A tryptophan, the only one in the bacterial chaperone NapD, lies in a binding site built largely from β-strands. Here a 92-residue minibinder is fitted to that site. Every structure and every effect on binding comes from computation rather than measurement.

NapD target: MNTFREDQNWYVCSLVVQAKPAKLPQVKADILTIPHAEIHGEKAEEGKLVVTLESDHQLALADLIDKLKEINGVIVVSLISNYLDEK

Starting binder: SPLRRIREINIGPDEKGIQVITLPYEDEGEEVIKIKVGPDRKIEVKVRRDEKGRIHLVIIDDSGKEFFKIFPDSDAARTYIISLAKALLELQ

In silico complex, binder last:
Amino acid sequence: MNTFREDQNWYVCSLVVQAKPAKLPQVKADILTIPHAEIHGEKAEEGKLVVTLESDHQLALADLIDKLKEINGVIVVSLISNYLDEK
Amino acid sequence: SPLRRIREINIGPDEKGIQVITLPYEDEGEEVIKIKVGPDRKIEVKVRRDEKGRIHLVIIDDSGKEFFKIFPDSDAARTYIISLAKALLELQ
Repeated sequence: MNTFREDQNWYVCSLVVQAKPAKLPQVKADILTIPHAEIHGEKAEEGKLVVTLESDHQLALADLIDKLKEINGVIVVSLISNYLDEK
Repeated sequence: SPLRRIREINIGPDEKGIQVITLPYEDEGEEVIKIKVGPDRKIEVKVRRDEKGRIHLVIIDDSGKEFFKIFPDSDAARTYIISLAKALLELQ
């Protein structure tokens, strides 16, 4: 369930993850160990994934992006856009 | 009366069509937005507003997988849908 609440800040971003095509299954599994991470699409022949991340703190979102970059087989993580939900 | 609305939006590789992604601000019903992203990719977004004004999204991909999101208002939900659509364009 989405954790947005009327009195909480919540941060969401969309990213394209470029990975080695041969490692894509392992990369996808590793991405999904990140809490709230979702995979919304892929282009397997190019090793591309559309990933969304969410967190209750913007700096924690940056940490999650760094975790994506550290996954074995990930080459590039490109931030497409983000959203800040402030009260 | 049923307040279901269905919109179809085509977003090409040049990002034409993104600007027509809109959400009702005070709509009492459910809206279904069918978004074609490039030649082969589609998502469907079911949108409703709850009694606290929060926007509930059910995002459905080509395989039928559902993703559930709740946002505090229409601007937040719209920004998320646009962000997702832009990211999916990168797969084209």

The binder lays its helix and strands against NapD. Each mutant is made from the baseline, the best design so far, and compared with it.

## Tyr80

Problem: The binder's helical Tyr80 rests against NapD's Val12. What does Tyr80→Phe do?

Solution: The modelled interaction gets stronger, and this mutant becomes the baseline. Phe80 touches NapD's Val12 and Thr52, and a ring without a hydroxyl probably suits their methyl groups. Among other rearrangements, the binder's Asp61 gains a hydrogen bond to NapD's His40.

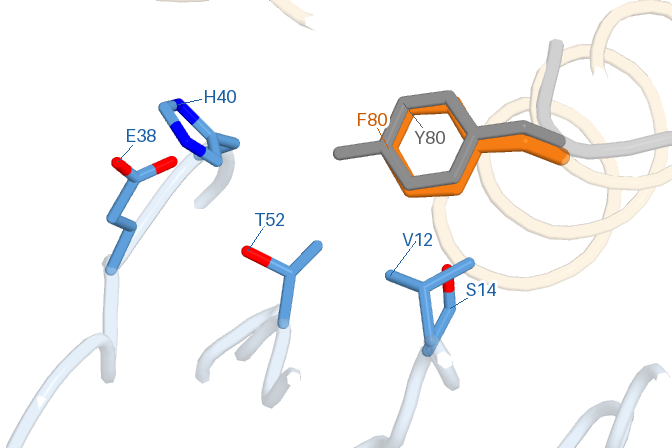
Tyr80→Phe near NapD's Val12, His40 and Thr52, with the old side chain gray, the new one orange and target residues blue. Only one of the repeated predictions is pictured each time, with dashes for its possible hydrogen bonds; the discussion ignores those that don't recur across predictions.

## Val32

Problem: Val32, in the binder's second strand, has no lasting contact with NapD. Does Val32→Glu matter?

Solution: The modelled interaction hardly changes, so the baseline stays. Glutamate finds no partner on the target either.

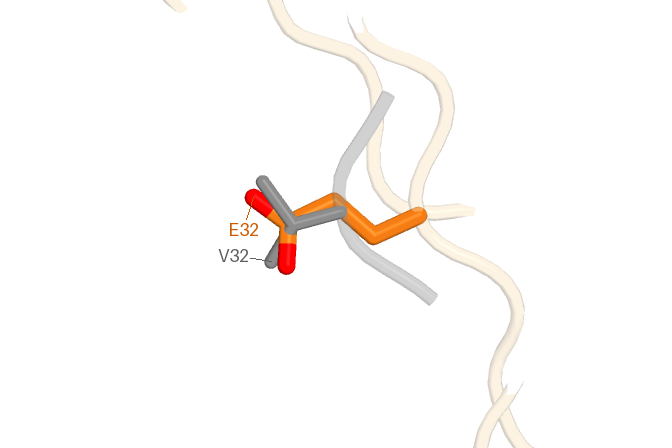
Val32→Glu, with no NapD residue close enough to draw.

## Arg41, Ile70 and Phe80

Problem: The binder's Arg41 hydrogen-bonds to the backbone of NapD's Glu42, Ile70 grazes its Trp10, and Phe80 touches its Val12 and Thr52. What follows from Arg41→Lys, Ile70→Thr and Phe80→Asp?

Solution: The modelled interaction gets much weaker, and no reliable binding arrangement emerges. Burying aspartate's charge against a valine is a plausible cause, though the three substitutions cannot be separated.

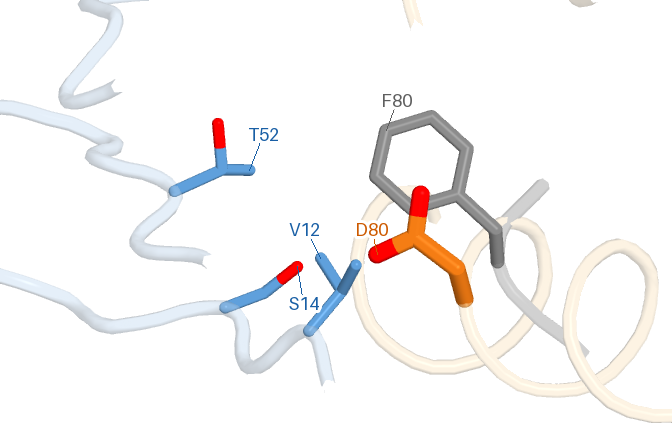
Phe80→Asp beside NapD's Val12, Ser14 and Thr52.

## Ala87

Problem: The binder's Ala87 sits on the helix against NapD's Val50. How does Ala87→Met fare?

Solution: A much weaker modelled interaction results. Met87 reaches NapD's Ser14, Leu15, Val50 and Ile80, but more contacts need not mean a better fit. The longer side chain may crowd the helix in this pose.

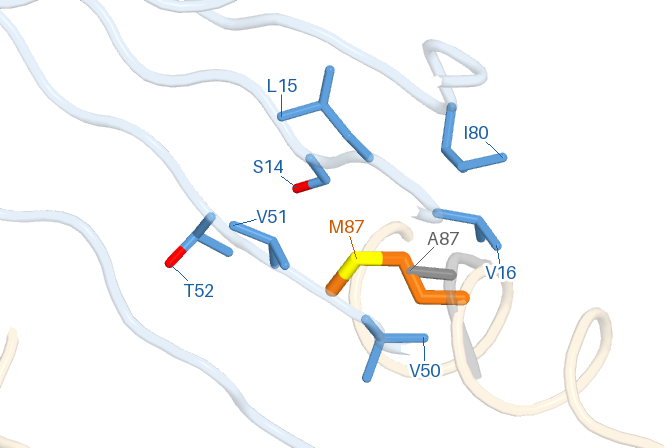
Ala87→Met among NapD's Ser14, Leu15, Val50 and Ile80.

## Glu90

Problem: Near the end of the binder's helix, Glu90 leans on NapD's Val16. What about Glu90→Met?

Solution: The modelled interaction holds steady, and so does the baseline. Met90 adds a nonpolar contact with NapD's Ile80, to no evident benefit.

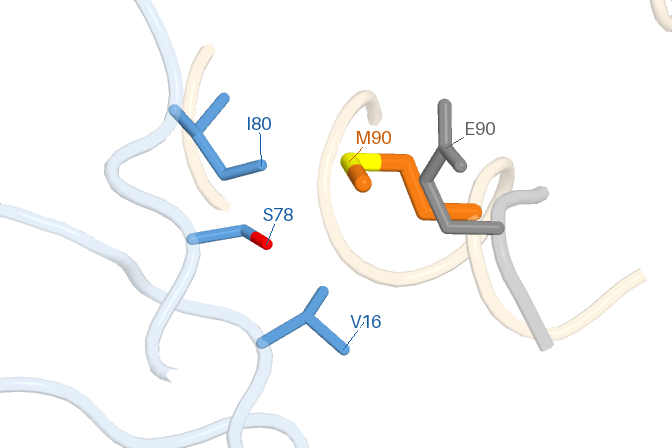
Glu90→Met near NapD's Val16 and Ile80.

## Asp61, Ala87 and Glu90

Problem: The binder's Asp61, Ala87 and Glu90 meet NapD's His40, Val50 and Val16, respectively. What happens with Asp61→Gly, Ala87→Phe and Glu90→Gln?

Solution: The modelled interaction becomes far weaker, with the binder's placement uncertain. Bulk at position 87 is a suspect, given the methionine result, but glycine also removes the side chain that hydrogen-bonds to His40.

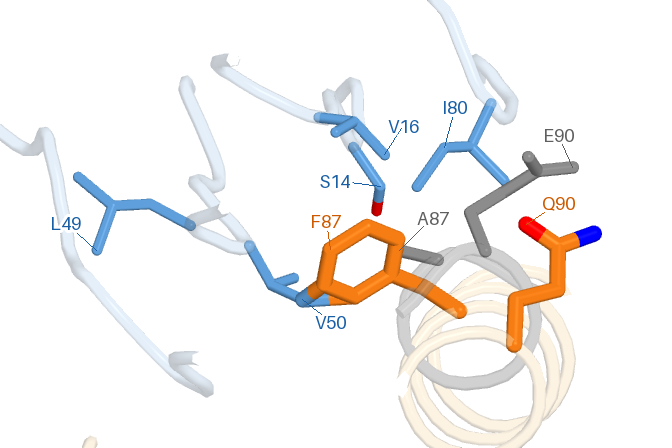
Ala87→Phe and Glu90→Gln near NapD's Val16, Val50 and Ile80.

## Phe67, Phe71 and Leu84

Problem: The binder's Phe67 touches NapD's His40, Phe71 touches its Val12, and Leu84 brushes its Ser14, His40, Val50 and Thr52. How do Phe67→Asp, Phe71→Ile and Leu84→Gln play out?

Solution: Together they make the modelled interaction much weaker and leave no dependable pose. Losing two rings while adding two polar groups probably erodes the nonpolar interface, though no single substitution can be blamed.

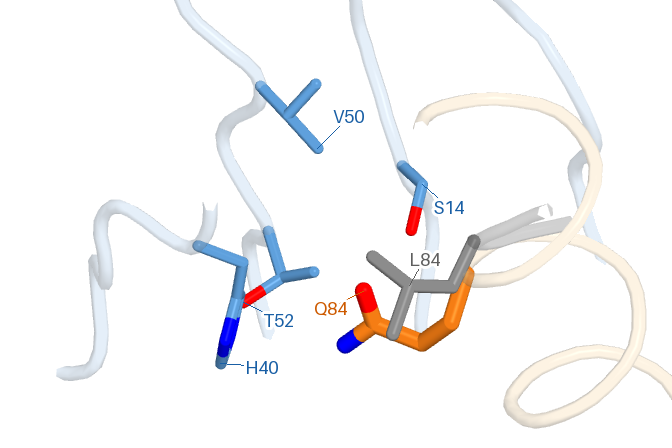
Leu84→Gln near NapD's Ser14, His40, Val50 and Thr52.

## Tyr25, Asp40 and Ser83

Problem: The binder's loop residues Tyr25 and Asp40 make no regular target contact, while its helical Ser83 hydrogen-bonds to NapD's Ser14. What comes of Tyr25→Lys, Asp40→Asn and Ser83→Ile?

Solution: The modelled interaction gets stronger, and all three enter the baseline. Ile83 touches NapD's Cys13, Ser14, Ser81, Asn82 and Tyr83, with a backbone hydrogen bond to Ser14. The pose shifts, bringing the binder's Phe80 to NapD's Trp10 and parting Asp61 from NapD's His40. The loop residues still lack partners, so isoleucine's broad packing is the likeliest explanation, although it is not tested alone.

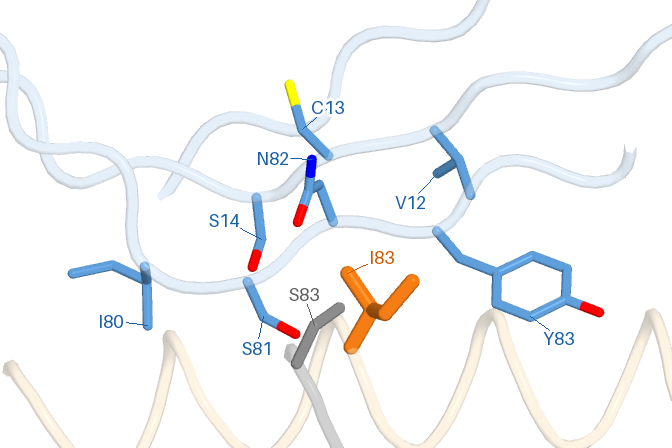
Ser83→Ile beside NapD's Cys13, Ser14, Ser81, Asn82 and Tyr83.

## Glu15

Problem: Glu15 occupies a binder loop without a persistent target contact. What does Glu15→Gly bring?

Solution: The modelled interaction is about the same, and the baseline stands. Gly15 stays off the target, although the binder's Gln92 picks up a backbone hydrogen bond to NapD's Lys43.

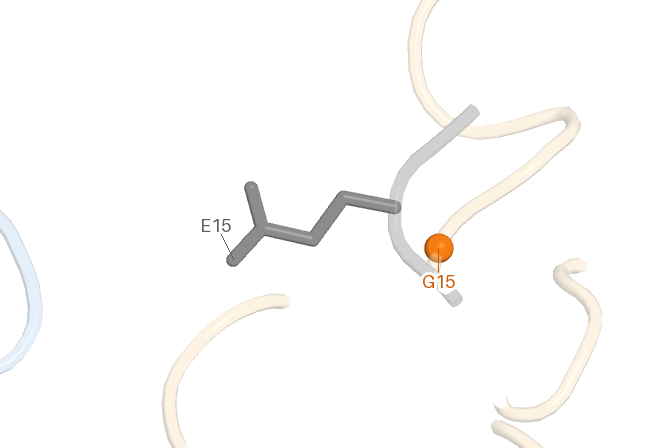
Glu15→Gly, with no NapD residue within drawing range.

## Leu84

Problem: The binder's Leu84 now lies against NapD's His40. How does Leu84→Met compare?

Solution: It leaves the modelled interaction essentially unchanged and is not kept. Met84 preserves the His40 contact, suggesting that either medium-sized nonpolar side chain serves.

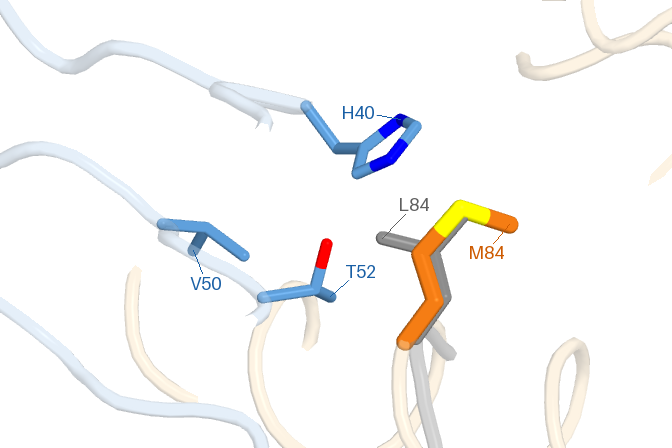
Leu84→Met near NapD's His40, Val50 and Thr52.

## Ala76

Problem: On the binder's helix, Ala76 only skims NapD's Trp10. What is the effect of Ala76→Thr?

Solution: There is little change in the modelled interaction, so alanine stays. Thr76 makes fuller contact with the tryptophan, apparently too small an addition to matter.

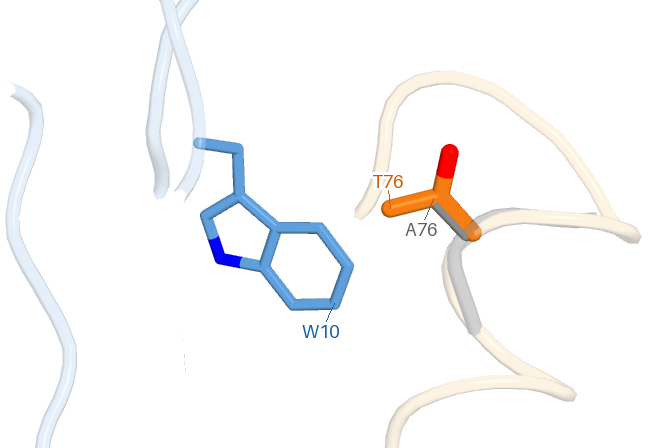
Ala76→Thr beside NapD's Trp10.

## Ala87 in the shifted pose

Problem: The binder's Ala87 now touches NapD's Val50 and Ile80. What does Ala87→Met do on this baseline?

Solution: This time the modelled interaction stays level, and the baseline is retained. Met87 contacts NapD's Ser14, His40, Val50, Thr52 and Ile80, while the binder's Ile83 loses its Cys13 contact and Ser14 hydrogen bond on the target. The shifted pose may offer more room, with gains and losses cancelling.

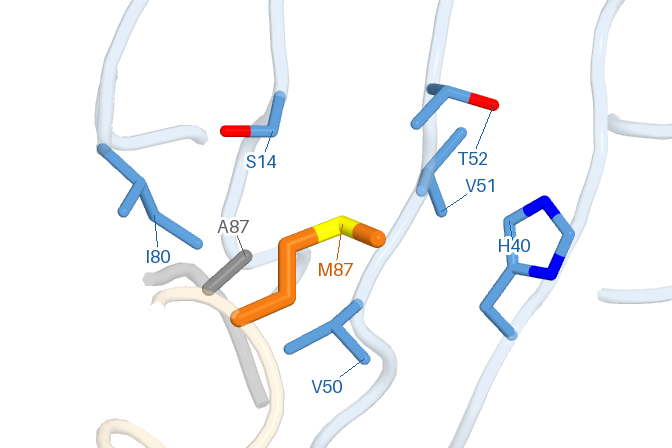
Ala87→Met among NapD's Ser14, His40, Val50, Thr52 and Ile80.

## Ile83

Problem: The binder's Ile83 spans NapD's Cys13, Ser14, Ser81, Asn82 and Tyr83. Where does Ile83→His lead?

Solution: The modelled interaction gets far weaker. Of those partners, His83 keeps only Ser81, and the binder's Phe80 leaves NapD's Trp10. A flat, polar ring seems a poor match for the space that branched isoleucine fills.

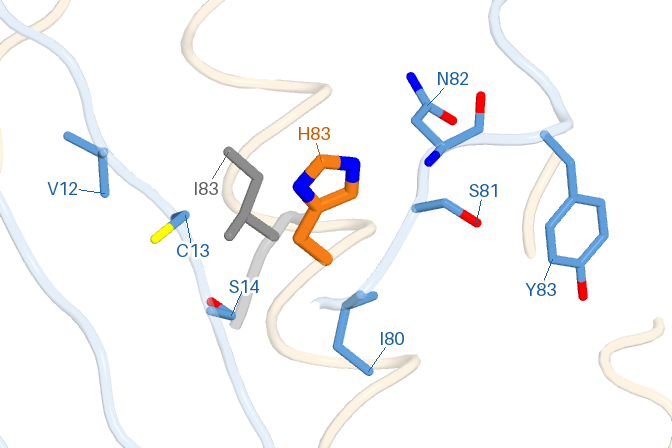
Ile83→His near NapD's Cys13, Ser14, Ser81, Asn82 and Tyr83.

## Ile70, Lys86 and Glu90

Problem: The binder's Ile70 touches NapD's Thr3, Lys86 grazes its Ile80 and Ser81, and Glu90 meets its Val16 and Ile80. What do Ile70→Gly, Lys86→Tyr and Glu90→Met do together?

Solution: The modelled interaction gets weaker. Gly70 forms a backbone hydrogen bond to NapD's Arg5, and Tyr86 and Met90 both touch NapD's Ile80, but the binder's Ile83 loses the target's Cys13 and Asn82. Glu90→Met alone was neutral on an earlier baseline, so suspicion falls on the other two, perhaps on glycine loosening its strand.

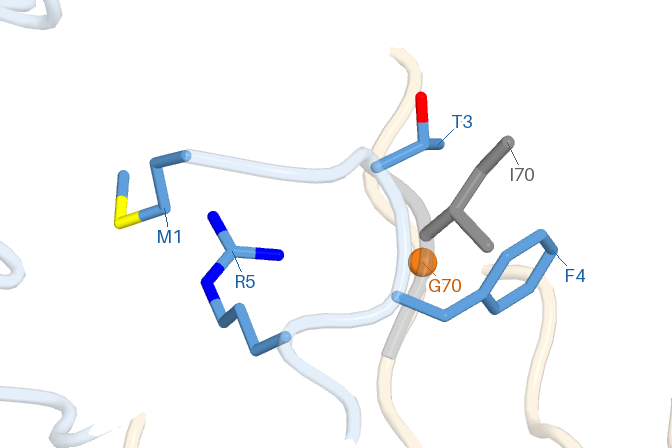
Ile70→Gly near NapD's Met1, Thr3, Phe4 and Arg5.

## Ile70

Problem: From the binder's fifth strand, Ile70 contacts NapD's Thr3. What about Ile70→Val?

Solution: The modelled interaction barely moves, and isoleucine remains. Val70 swaps that contact for a backbone-to-backbone hydrogen bond with NapD's Asn2. Both branched side chains suit a strand, which may explain the tie.

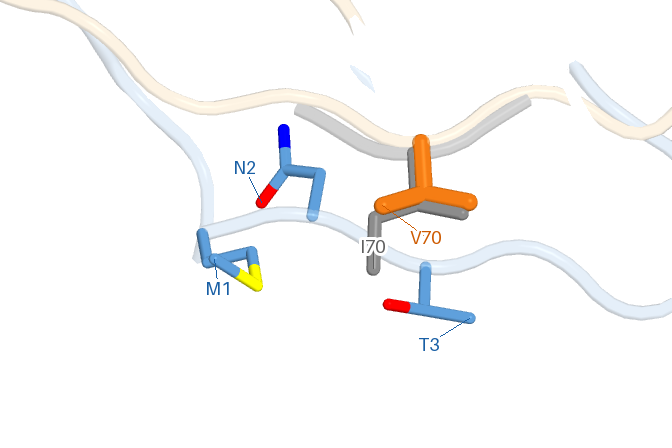
Ile70→Val near NapD's Met1, Asn2 and Thr3.

## Arg41, Lys86 and Leu88

Problem: The binder's Arg41 hydrogen-bonds to the backbone of NapD's Glu42, Lys86 brushes its Ile80 and Ser81, and Leu88 touches its Val50. How do Arg41→Ala, Lys86→Leu and Leu88→Ile fare?

Solution: This mutant's modelled interaction is weaker. Leu86 and Ile88 keep their predecessors' contacts, whereas Ala41 loses the hydrogen bond. That loss is a likely contributor, but it is not isolated, and the binder's Ile83 also slips off NapD's Asn82.

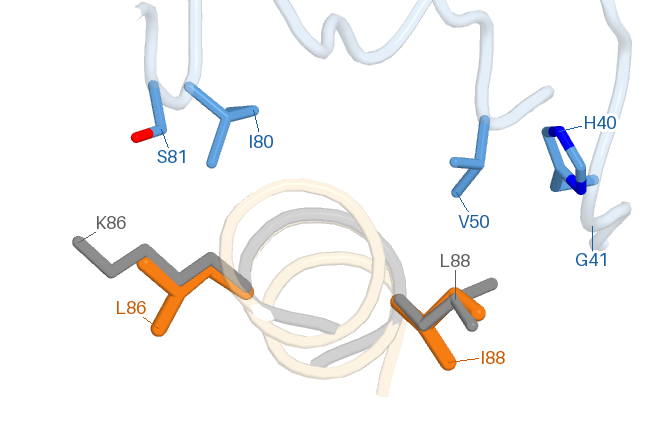
Leu88→Ile and Lys86→Leu near NapD's Val50, Ile80 and Ser81.

## Leu88

Problem: The binder's Leu88 rests on NapD's Val50. What does Leu88→Tyr change?

Solution: The modelled interaction gets weaker, even though Tyr88 keeps Val50, touches NapD's His40 and hydrogen-bonds to its backbone. The contacts do not explain the drop; the larger ring may simply fit less comfortably.

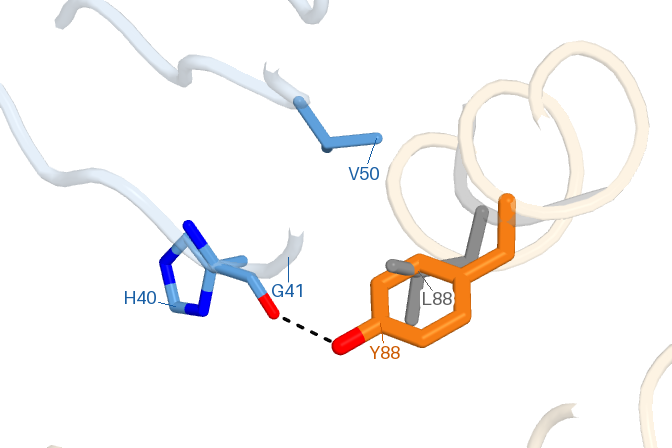
Leu88→Tyr beside NapD's His40, Gly41 and Val50.

## Val20

Problem: Val20, in a binder loop, has no consistent contact with NapD. What results from Val20→Ser?

Solution: The modelled interaction gets stronger, and this mutant becomes the baseline. Ser20 stays off the target too, while the binder's Ala76 meets NapD's Trp10 and Gln92 makes a backbone hydrogen bond to its Lys43. Similar contacts appear in neutral mutants, so the gain has no clear explanation.

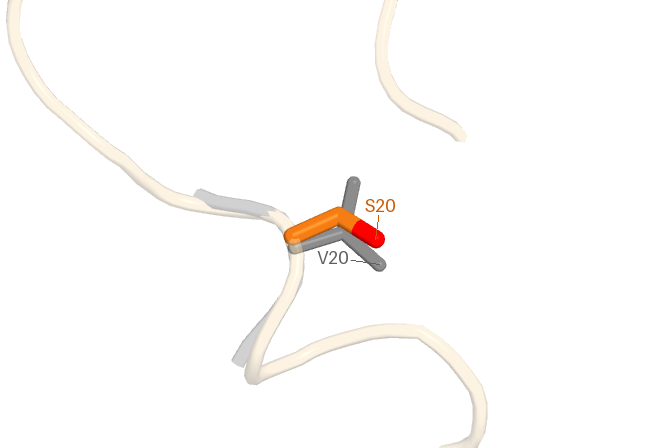
Val20→Ser, with no NapD residue near enough to show.

## What NapD wants

The best design carries Val20→Ser, Tyr25→Lys, Asp40→Asn, Tyr80→Phe and Ser83→Ile. Its modelled interaction is much stronger than the starting binder's, and its interface is predicted with confidence.

Final binder: SPLRRIREINIGPDEKGIQSITLPKEDEGEEVIKIKVGPNRKIEVKVRRDEKGRIHLVIIDDSGKEFFKIFPDSDAARTFIIILAKALLELQ

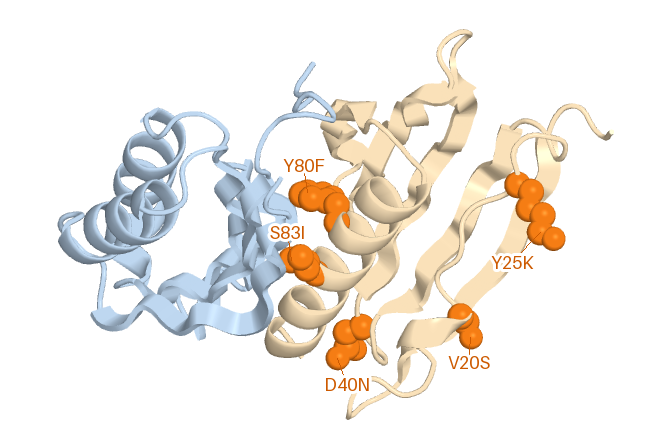
The final complex, with NapD pale blue, the binder pale orange and side chains that differ from the start as orange spheres.

The predictions favor a mostly nonpolar helix face laid across NapD's strands. On the binder, position 80 does best as phenylalanine, against the target's Trp10, Val12 and Thr52. Position 83 favors branched isoleucine, bridging the target's stretches from Val12 to Ser14 and Ser81 to Tyr83. Leucine or methionine works at 84, beside NapD's His40. Around NapD's Val50, the favored design has small Ala87, with Leu88 and Leu91.

The binder's strands complete the predicted interface. Phe67 lies against NapD's His40 and Phe71 against its Trp10, and position 70 accepts isoleucine or valine. Arg41 hydrogen-bonds to the backbone of NapD's Glu42, and Lys69 forms salt bridges with its Glu38 and Glu54, although that lysine is never varied.

The predictions argue against histidine at binder position 83 and tyrosine at 88. Bulk at 87 is at best tolerated, depending on the baseline. Aspartate at 67 or 80 and glutamine at 84 also look risky, though that evidence comes only from combined substitutions.